The target is a type II toxin-antitoxin system RelE family toxin from Planococcaceae, possibly a single domain of it.

Target sequence: MLKILLDKQPRKFLQKQEKSVQLRIYNALQGLKEIPPVGDIRKMQGRQDSYRLRVGTYRAIYTIDYVSETVHILTIDNRGSIY

Starting nanobody (VHH), numbered sequentially: QVQLVESGGGLVQAGDSLRLACAASGITFDDYLMGWFRQAPGKEREYIARILTFLDIAYYADSVKGRYTISRDNAKNTAYLQMNSLKPEDTANYYCAASRDLFGGFYASSEDYWGQGTQVTVSS

Co-folded model of the target and the binder:
């Protein structure tokens, strides 16, 4: 089963969110431990083993290290900006 | 070197409350999932509660819901277990644990850390 690690940016991003958002994203990230991974996932162009998980208006960029069996969450952001 | 040191155990009467503390050193505390487990004589170790320290998100076993509260103080690198309405069946050795796997730790083959335990005895 894959382990999930969070970089500093995703941790700080989550700390600033309301509890309901924290729980929604935390639960969605758990789906990445499954085989096959569960979620709204897109492979990123031009980069092997790099992926984007969408959770509503939020997006998480992650990589997979198959040797260490680790998913590394690099960034989380919110694309639901007001125009 | 990683150390988890439990404290706050003792002998109490049924209906009493106790607060356990787990002081952690040698880890970056907010990188870890902290947990509490207990083991009564002749029984397997039982999961009680866990807390995701950086988000203050807690989960509980059904056996203790409504009576126990897990919390943490990140400035003190300490996790707490508040135990209320104690019953004789809560008598056990209580263990603190820390896991880097924020999404499912606490199994023997992982890089989890465990304390030595603190005894809680509840008399009728």
């Amino acid at each position: 089963m894959l382990k999930i690690l969070l970089d500093k940016q995703p941790r700080k991003f989550l700390q600033k969110q309301e509890k309901s958002v924290q729980l929604r994203i935390y639960n969605a990230l758990q789906g990445l431990k499954e085989i096959p991974p569960v979620g709204d996932i897109r492979k990123m162009q031009g980069r092997q083993d790099s992926y984007r998980l969408r959770v509503g208006t939020y997006r998480a960029i992650y990589t997979i290290d198959y040797v260490s069996e680790t998913v590394h969450i690099l960034t989380i952001d919110n694309r639901g900006s007001i125009y | 070197q990683v150390q988890l040191v439990e404290s706050g155990g003792g002998l109490v009467q049924a209906g009493d409350s106790l607060r356990l503390a787990c002081a952690a050193s040698g880890i970056t505390f907010d990188d870890y999932l902290m947990g509490w487990f207990r083991q009564a004589p002749g029984k397997e170790r039982e999961y009680i509660a866990r807390i995701l320290t950086f988000l203050d998100i807690a989960y509980y076993a059904d056996s203790v819901k409504g009576r126990y509260t897990i919390s943490r103080d990140n400035a003190k690198n300490t996790a707490y277990l508040q135990m209320n309405s104690l019953k004789p069946e809560d008598t056990a050795n209580y263990y603190c644990a820390a896991s880097r796997d924020l999404f499912g730790g606490f199994y023997a083959s992982s890089e989890d850390y465990w304390g030595q335990g603190t005894q809680v005895t509840v008399s009728s």

All structures and binding effects described here are predictions from modelled interfaces, not measurements.

Design 1, L102->D + G105->D in CDR3, is predicted to leave the complex about as stable as the starting baseline. L102 lies against target L6. Aspartate instead hydrogen-bonds to the backbone of target I4 and L6 and forms a salt bridge with target R11, while D105 only grazes target K33. The added polar contacts bring no net gain, perhaps because desolvating the new charges offsets them. Neither mutation is kept.

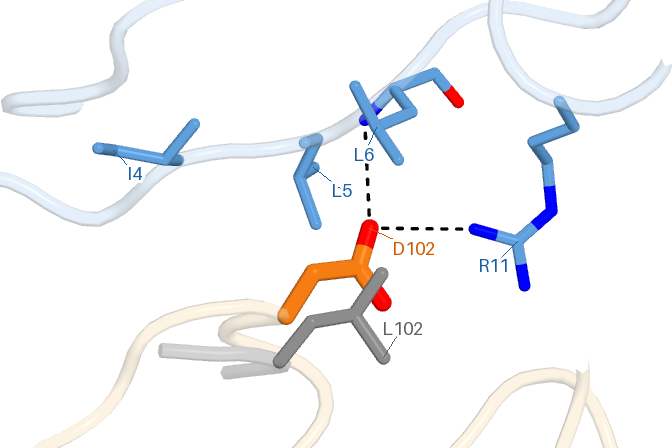
L102->D near target I4, L5, L6 and R11, with the old side chain in gray, the new one in orange and target residues in blue. Each close-up shows one of several predicted models, with close polar atoms joined by dashes; some don't hold up in repeat predictions, and the text doesn't count them.

Design 2, L102->D + Y107->R + A108->S, looks like an upgrade in silico. D102 again bonds to the target backbone and R11, and now also packs against L6. Unlike the tyrosine it replaces, R107 engages the target, resting on K3, albeit near the like charge of K33. S108 makes no lasting contact. The gain cannot be assigned to one mutation, and all three enter the baseline.

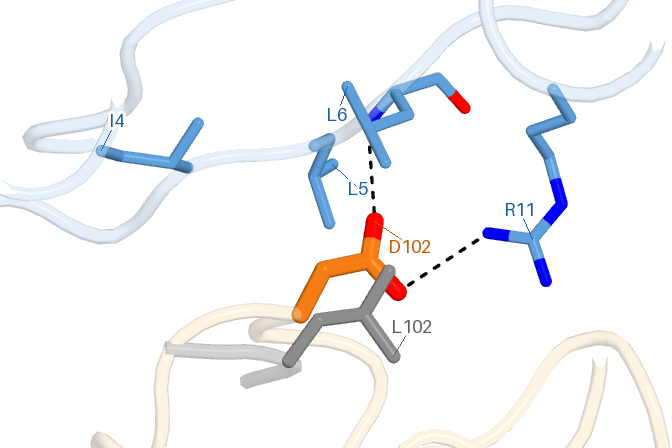
L102->D with target I4, L5, L6 and R11.

Design 3 swaps in D102->G, which is expected to weaken binding. Glycine only brushes target I4 and Y26, giving up the backbone hydrogen bonds, the packing on L6 and the salt bridge to R11. This single mutation suggests that aspartate anchors the loop, although glycine's flexibility may add to the loss. D102 stays.

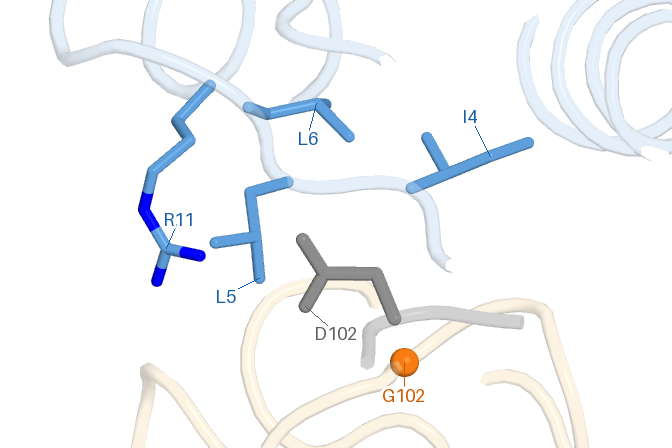
D102->G with target I4, L5, L6 and R11.

Design 4, Y32->W + D101->W, is predicted to destabilize the complex severely. No reliable binding mode emerges, so new contacts cannot be described. In the baseline, Y32 of CDR1 hardly meets target R11, whereas D101 packs on target K3, hydrogen-bonds to the I4 backbone and pairs with K33. Replacing that acid with a bulky ring is a plausible cause, but the mutations are not separated. Both are dropped.

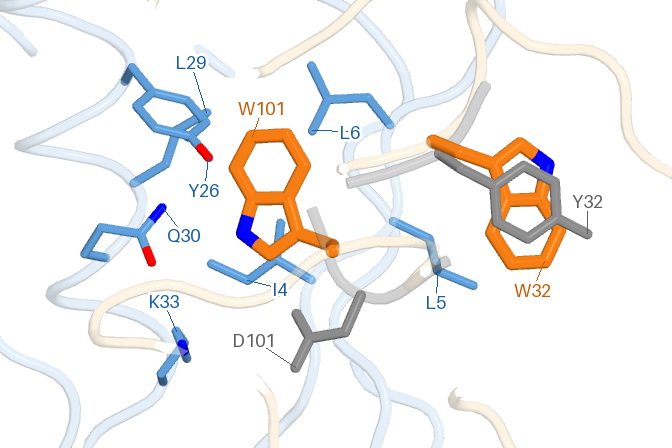
D101->W and Y32->W with target I4, L5, L6, Y26, L29, Q30 and K33.

Design 5, R100->D + D102->S + F103->R, is a major downgrade in the model, which cannot place the nanobody with confidence. Baseline R100 is peripheral, but D102 pairs with target R11, and F103 covers a largely nonpolar patch of target I4, L6, Y26, L29, Q30 and K33. Serine cannot form the salt bridge, and arginine probably suits that patch poorly. The baseline stands.

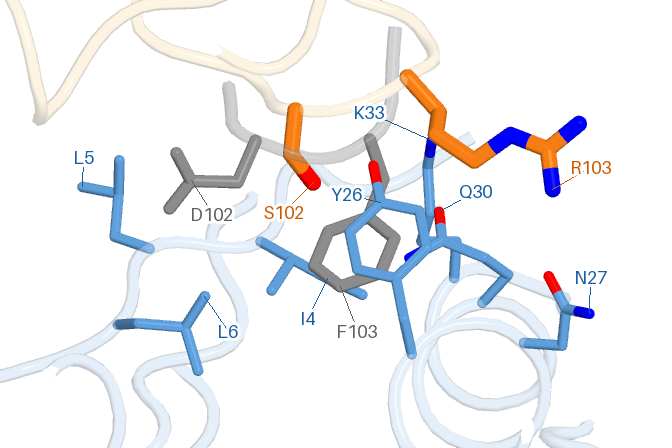
F103->R and D102->S with target I4, L5, L6, Y26, N27, Q30 and K33.

Design 6 introduces D31->W + L55->E + D102->V and is expected to bind far more weakly. Its binding mode is too uncertain to interpret. The mutations remove the acids that pair with target R11, D31 and D102, and put a charge where L55 of CDR2 packs against target L14, Q15 and Q22. Any of these could be costly, and none is kept.

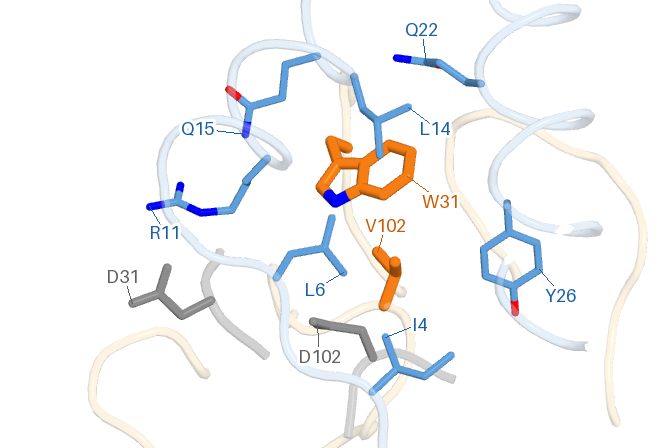
D102->V and D31->W with target I4, L6, R11, L14, Q15, Q22 and Y26.

Design 7, I57->S in CDR2, greatly destabilizes the modelled complex. Isoleucine lies across Q22, L23 and Y26 on a target helix, whereas serine merely skims K19 and Q22. The hydrogen bond from binder Y59 to target N27 also disappears, and new backbone hydrogen bonds elsewhere do not compensate. This surface appears to need a substantial nonpolar side chain, and I57 stays.

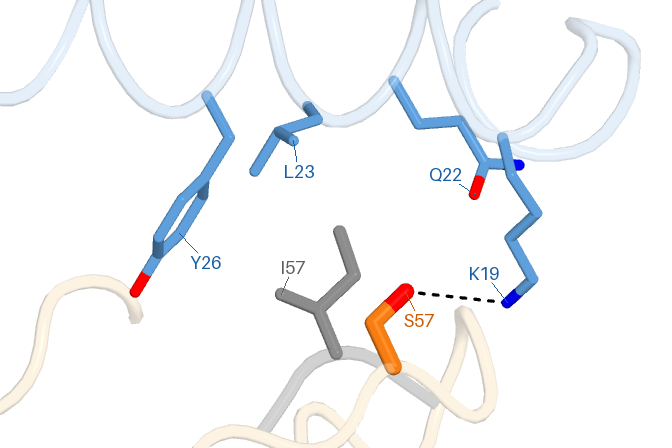
I57->S with target K19, Q22, L23 and Y26.

Design 8, D30->E in CDR1, looks like a wash in silico. Both residues make a backbone hydrogen bond to target R11, an interaction that should depend little on side-chain length. The baseline keeps D30.

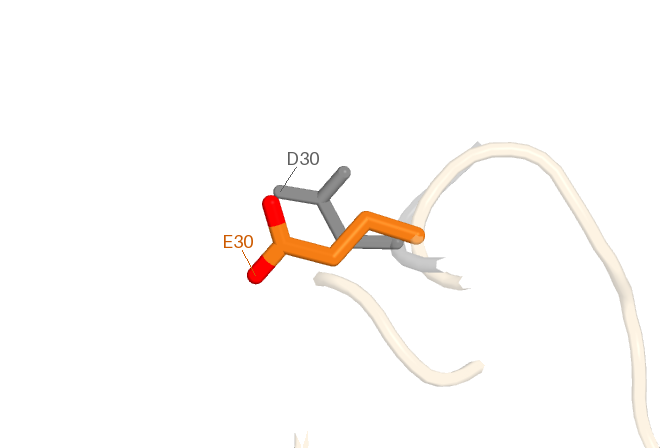
D30->E, with no target residue near enough to be drawn.

Design 9 swaps in F103->I + E111->Y and is predicted to bind more strongly. Isoleucine loses the ring's contact with target L6 but still packs on I4, Y26, L29, Q30 and K33, and adds a backbone hydrogen bond to Y26. The patch therefore seems not to require an aromatic residue. E111 only grazes target K3 and Y111 has no stable contact, but neighboring binder D112 now forms a salt bridge with K3. Either mutation could be responsible, and both join the baseline.

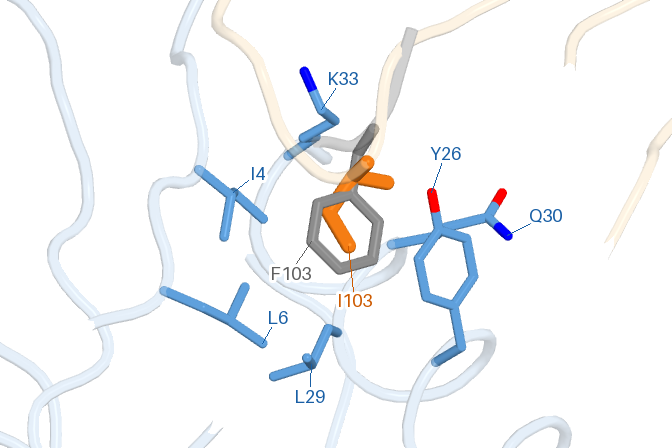
F103->I with target I4, L6, Y26, L29, Q30 and K33.

Design 10, L55->D + D112->G, is computed to destabilize the complex sharply. D55 trades the leucine's packing on target L14 and Q15 for a hydrogen bond to Y26, and G112 loses the salt bridge to target K3. Binder D102 and I103 also lose their backbone hydrogen bonds to Y26. The new bond apparently cannot make up for these losses, and the baseline is retained.

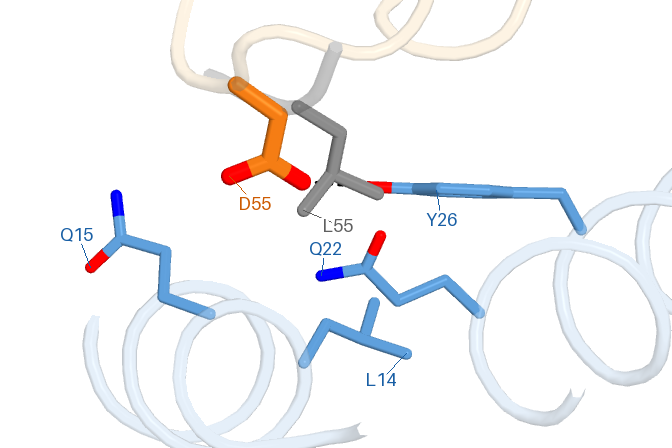
L55->D with target L14, Q15, Q22 and Y26.

Design 11, L33->Y + D101->Y + D102->T, looks like a large downgrade in silico. Y101 packs on target K3, I4, L5 and T70 but gives up the hydrogen bond to I4 and the salt bridge to K33. T102 keeps its main-chain pairing with I4 and its packing on L6, yet loses the R11 salt bridge and the hydrogen bonds to L6 and Y26. Y33 loses the leucine's faint contact with target Y26. Extra packing seems a poor substitute for the acids, and all three mutations are dropped.

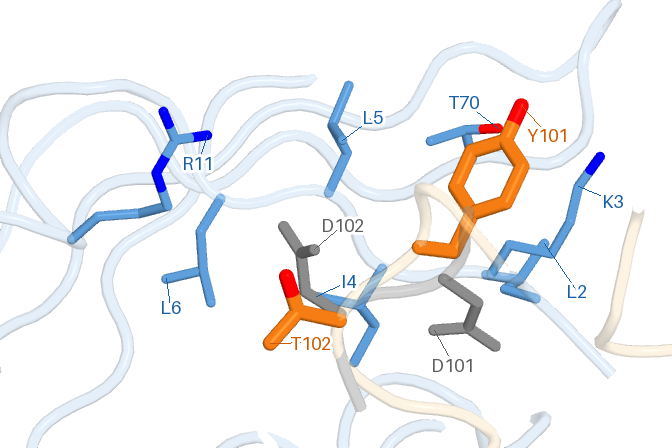
D101->Y and D102->T with target L2, K3, I4, L5, L6, R11 and T70.

Design 12 introduces L52->T in CDR2, which is expected to strengthen binding. Threonine packs on target Y26, as leucine does. Binder L55 shifts from target L14 to Y26, while binder Y59 loses its packing on Y26 and D102 its backbone hydrogen bond to it. The smaller, branched residue may let CDR2 settle better, but the contacts do not clearly explain the gain. This design becomes the baseline.

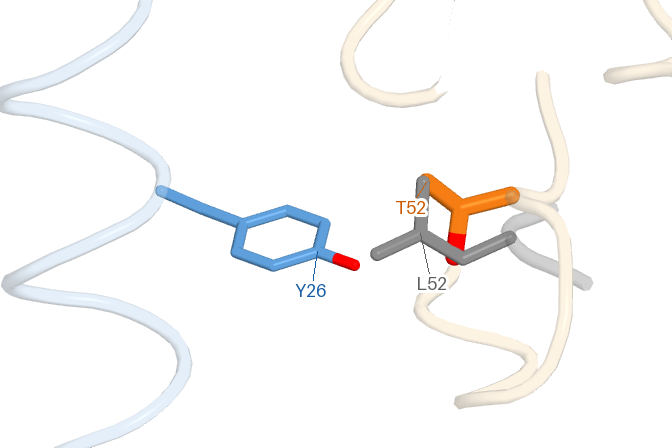
L52->T with target Y26.

Design 13, T52->N + D56->P, is predicted to destabilize the complex. N52 still packs on target Y26, and P56, like the aspartate, stays at the margin near target K19. Binder L55 returns from Y26 to L14, and Y59 regains Y26, partly reversing the previous rearrangement. Proline may also constrain the loop, so the cause is unresolved. Neither mutation is kept.

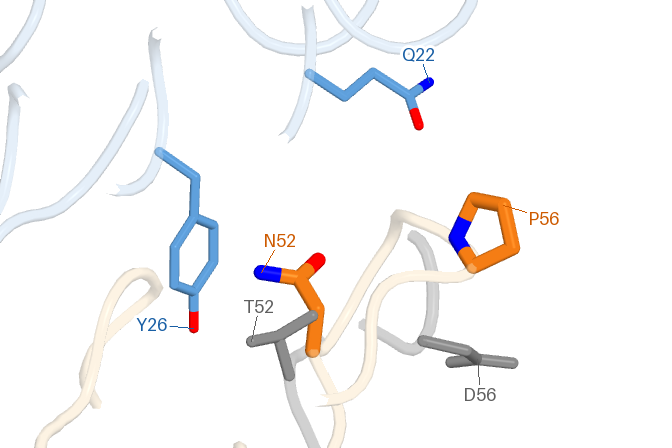
T52->N and D56->P with target Q22 and Y26.

Design 14, T53->V + F54->I + D112->R, comes out as a downgrade in the model. I54 keeps the phenylalanine's packing on target R11 and Q15 but no longer reaches L6. V53 loses the threonine's light contacts with target R11 and Y26. R112 cannot pair with target K3 as the aspartate does and has no persistent contact. Reduced packing and charge reversal may both contribute, and the baseline stands.

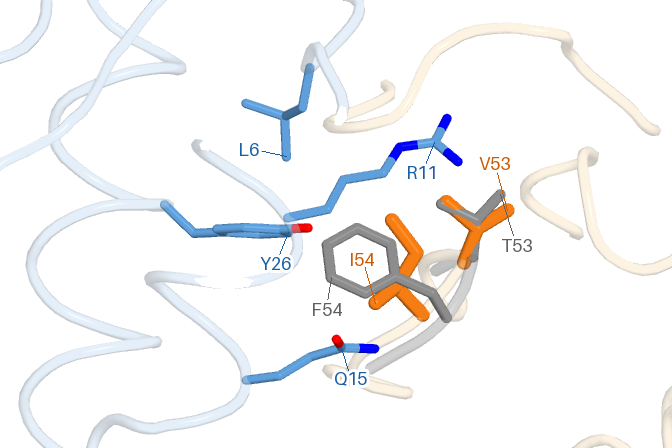
F54->I and T53->V with target L6, R11, Q15 and Y26.

Design 15 swaps in D101->E and is expected to bind about equally well. Glutamate preserves the packing on target K3, the hydrogen bond to the I4 backbone and the salt bridge to K33. The carboxylate appears to matter more than its exact reach. With no clear gain, D101 stays.

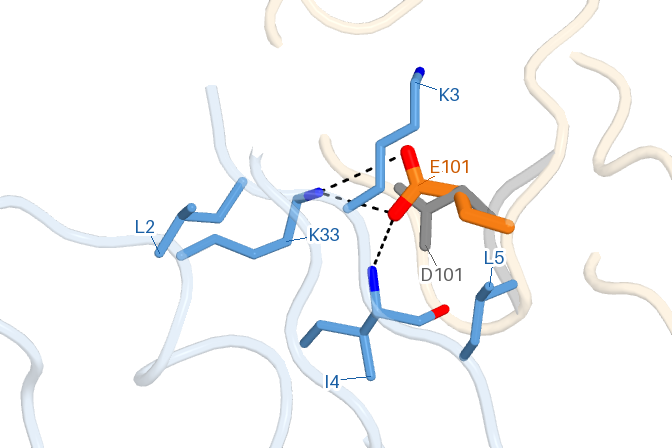
D101->E with target L2, K3, I4, L5 and K33.

Design 16, R50->N + L55->N + D112->A, strongly destabilizes the predicted complex. N50 gains a hydrogen bond to target Y26, where arginine only brushes Q30. However, N55 keeps only Q15 of the leucine's contacts with target Q15, Q22 and Y26, and A112 loses the K3 salt bridge. Binder F54 also leaves Q15, and I57 leaves L23 and Y26. As in design 10, positions 55 and 112 change together, so their effects remain entangled. The mutations are dropped.

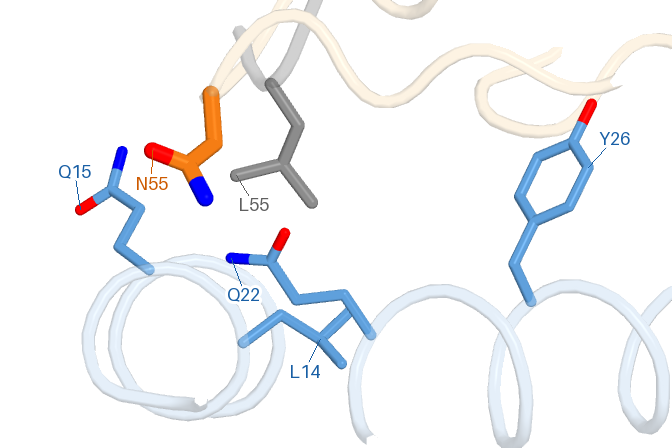
L55->N with target L14, Q15, Q22 and Y26.

The best overall is design 12, which carries L52->T + L102->D + F103->I + Y107->R + A108->S + E111->Y. It has a confidently modelled interface and is predicted to bind far better than the starting nanobody.

Final sequence: QVQLVESGGGLVQAGDSLRLACAASGITFDDYLMGWFRQAPGKEREYIARITTFLDIAYYADSVKGRYTISRDNAKNTAYLQMNSLKPEDTANYYCAASRDDIGGFRSSSYDYWGQGTQVTVSS

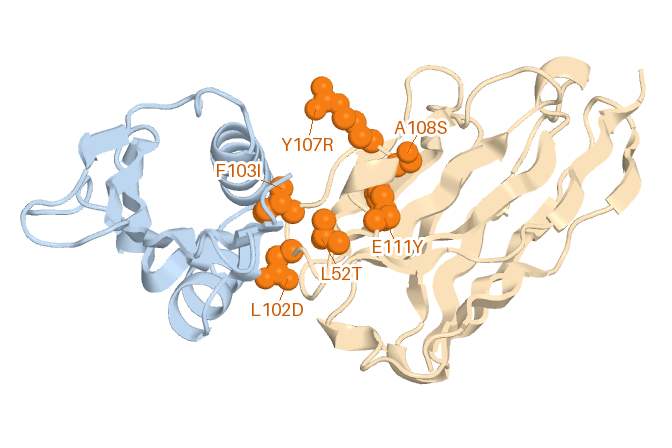
The final complex, with the target in pale blue, the binder in pale orange and side chains that differ from the start as orange spheres.

The predictions favor an acidic CDR3 along the target's N-terminal strand. Aspartate at binder position 102 bonds to the backbone of target I4 and L6 and pairs with R11, either acid at 101 pairs with target K33, and D112 pairs with target K3. Beside these, position 103 suits a hydrophobic residue, isoleucine in the best design, against target I4, Y26, L29 and Q30.

In CDR2, the predictions favor mostly nonpolar packing: F54 on target L6, R11 and Q15, L55 on Q15, Q22 and Y26, and I57 on Q22, L23 and Y26, with threonine preferred over leucine at 52. They disfavor glycine at 102 and serine at 57, each tested alone. On the less direct evidence of combined mutations, they also argue against removing the acids at 101 and 112, placing polar residues at 55, putting arginine at 103 and shrinking F54.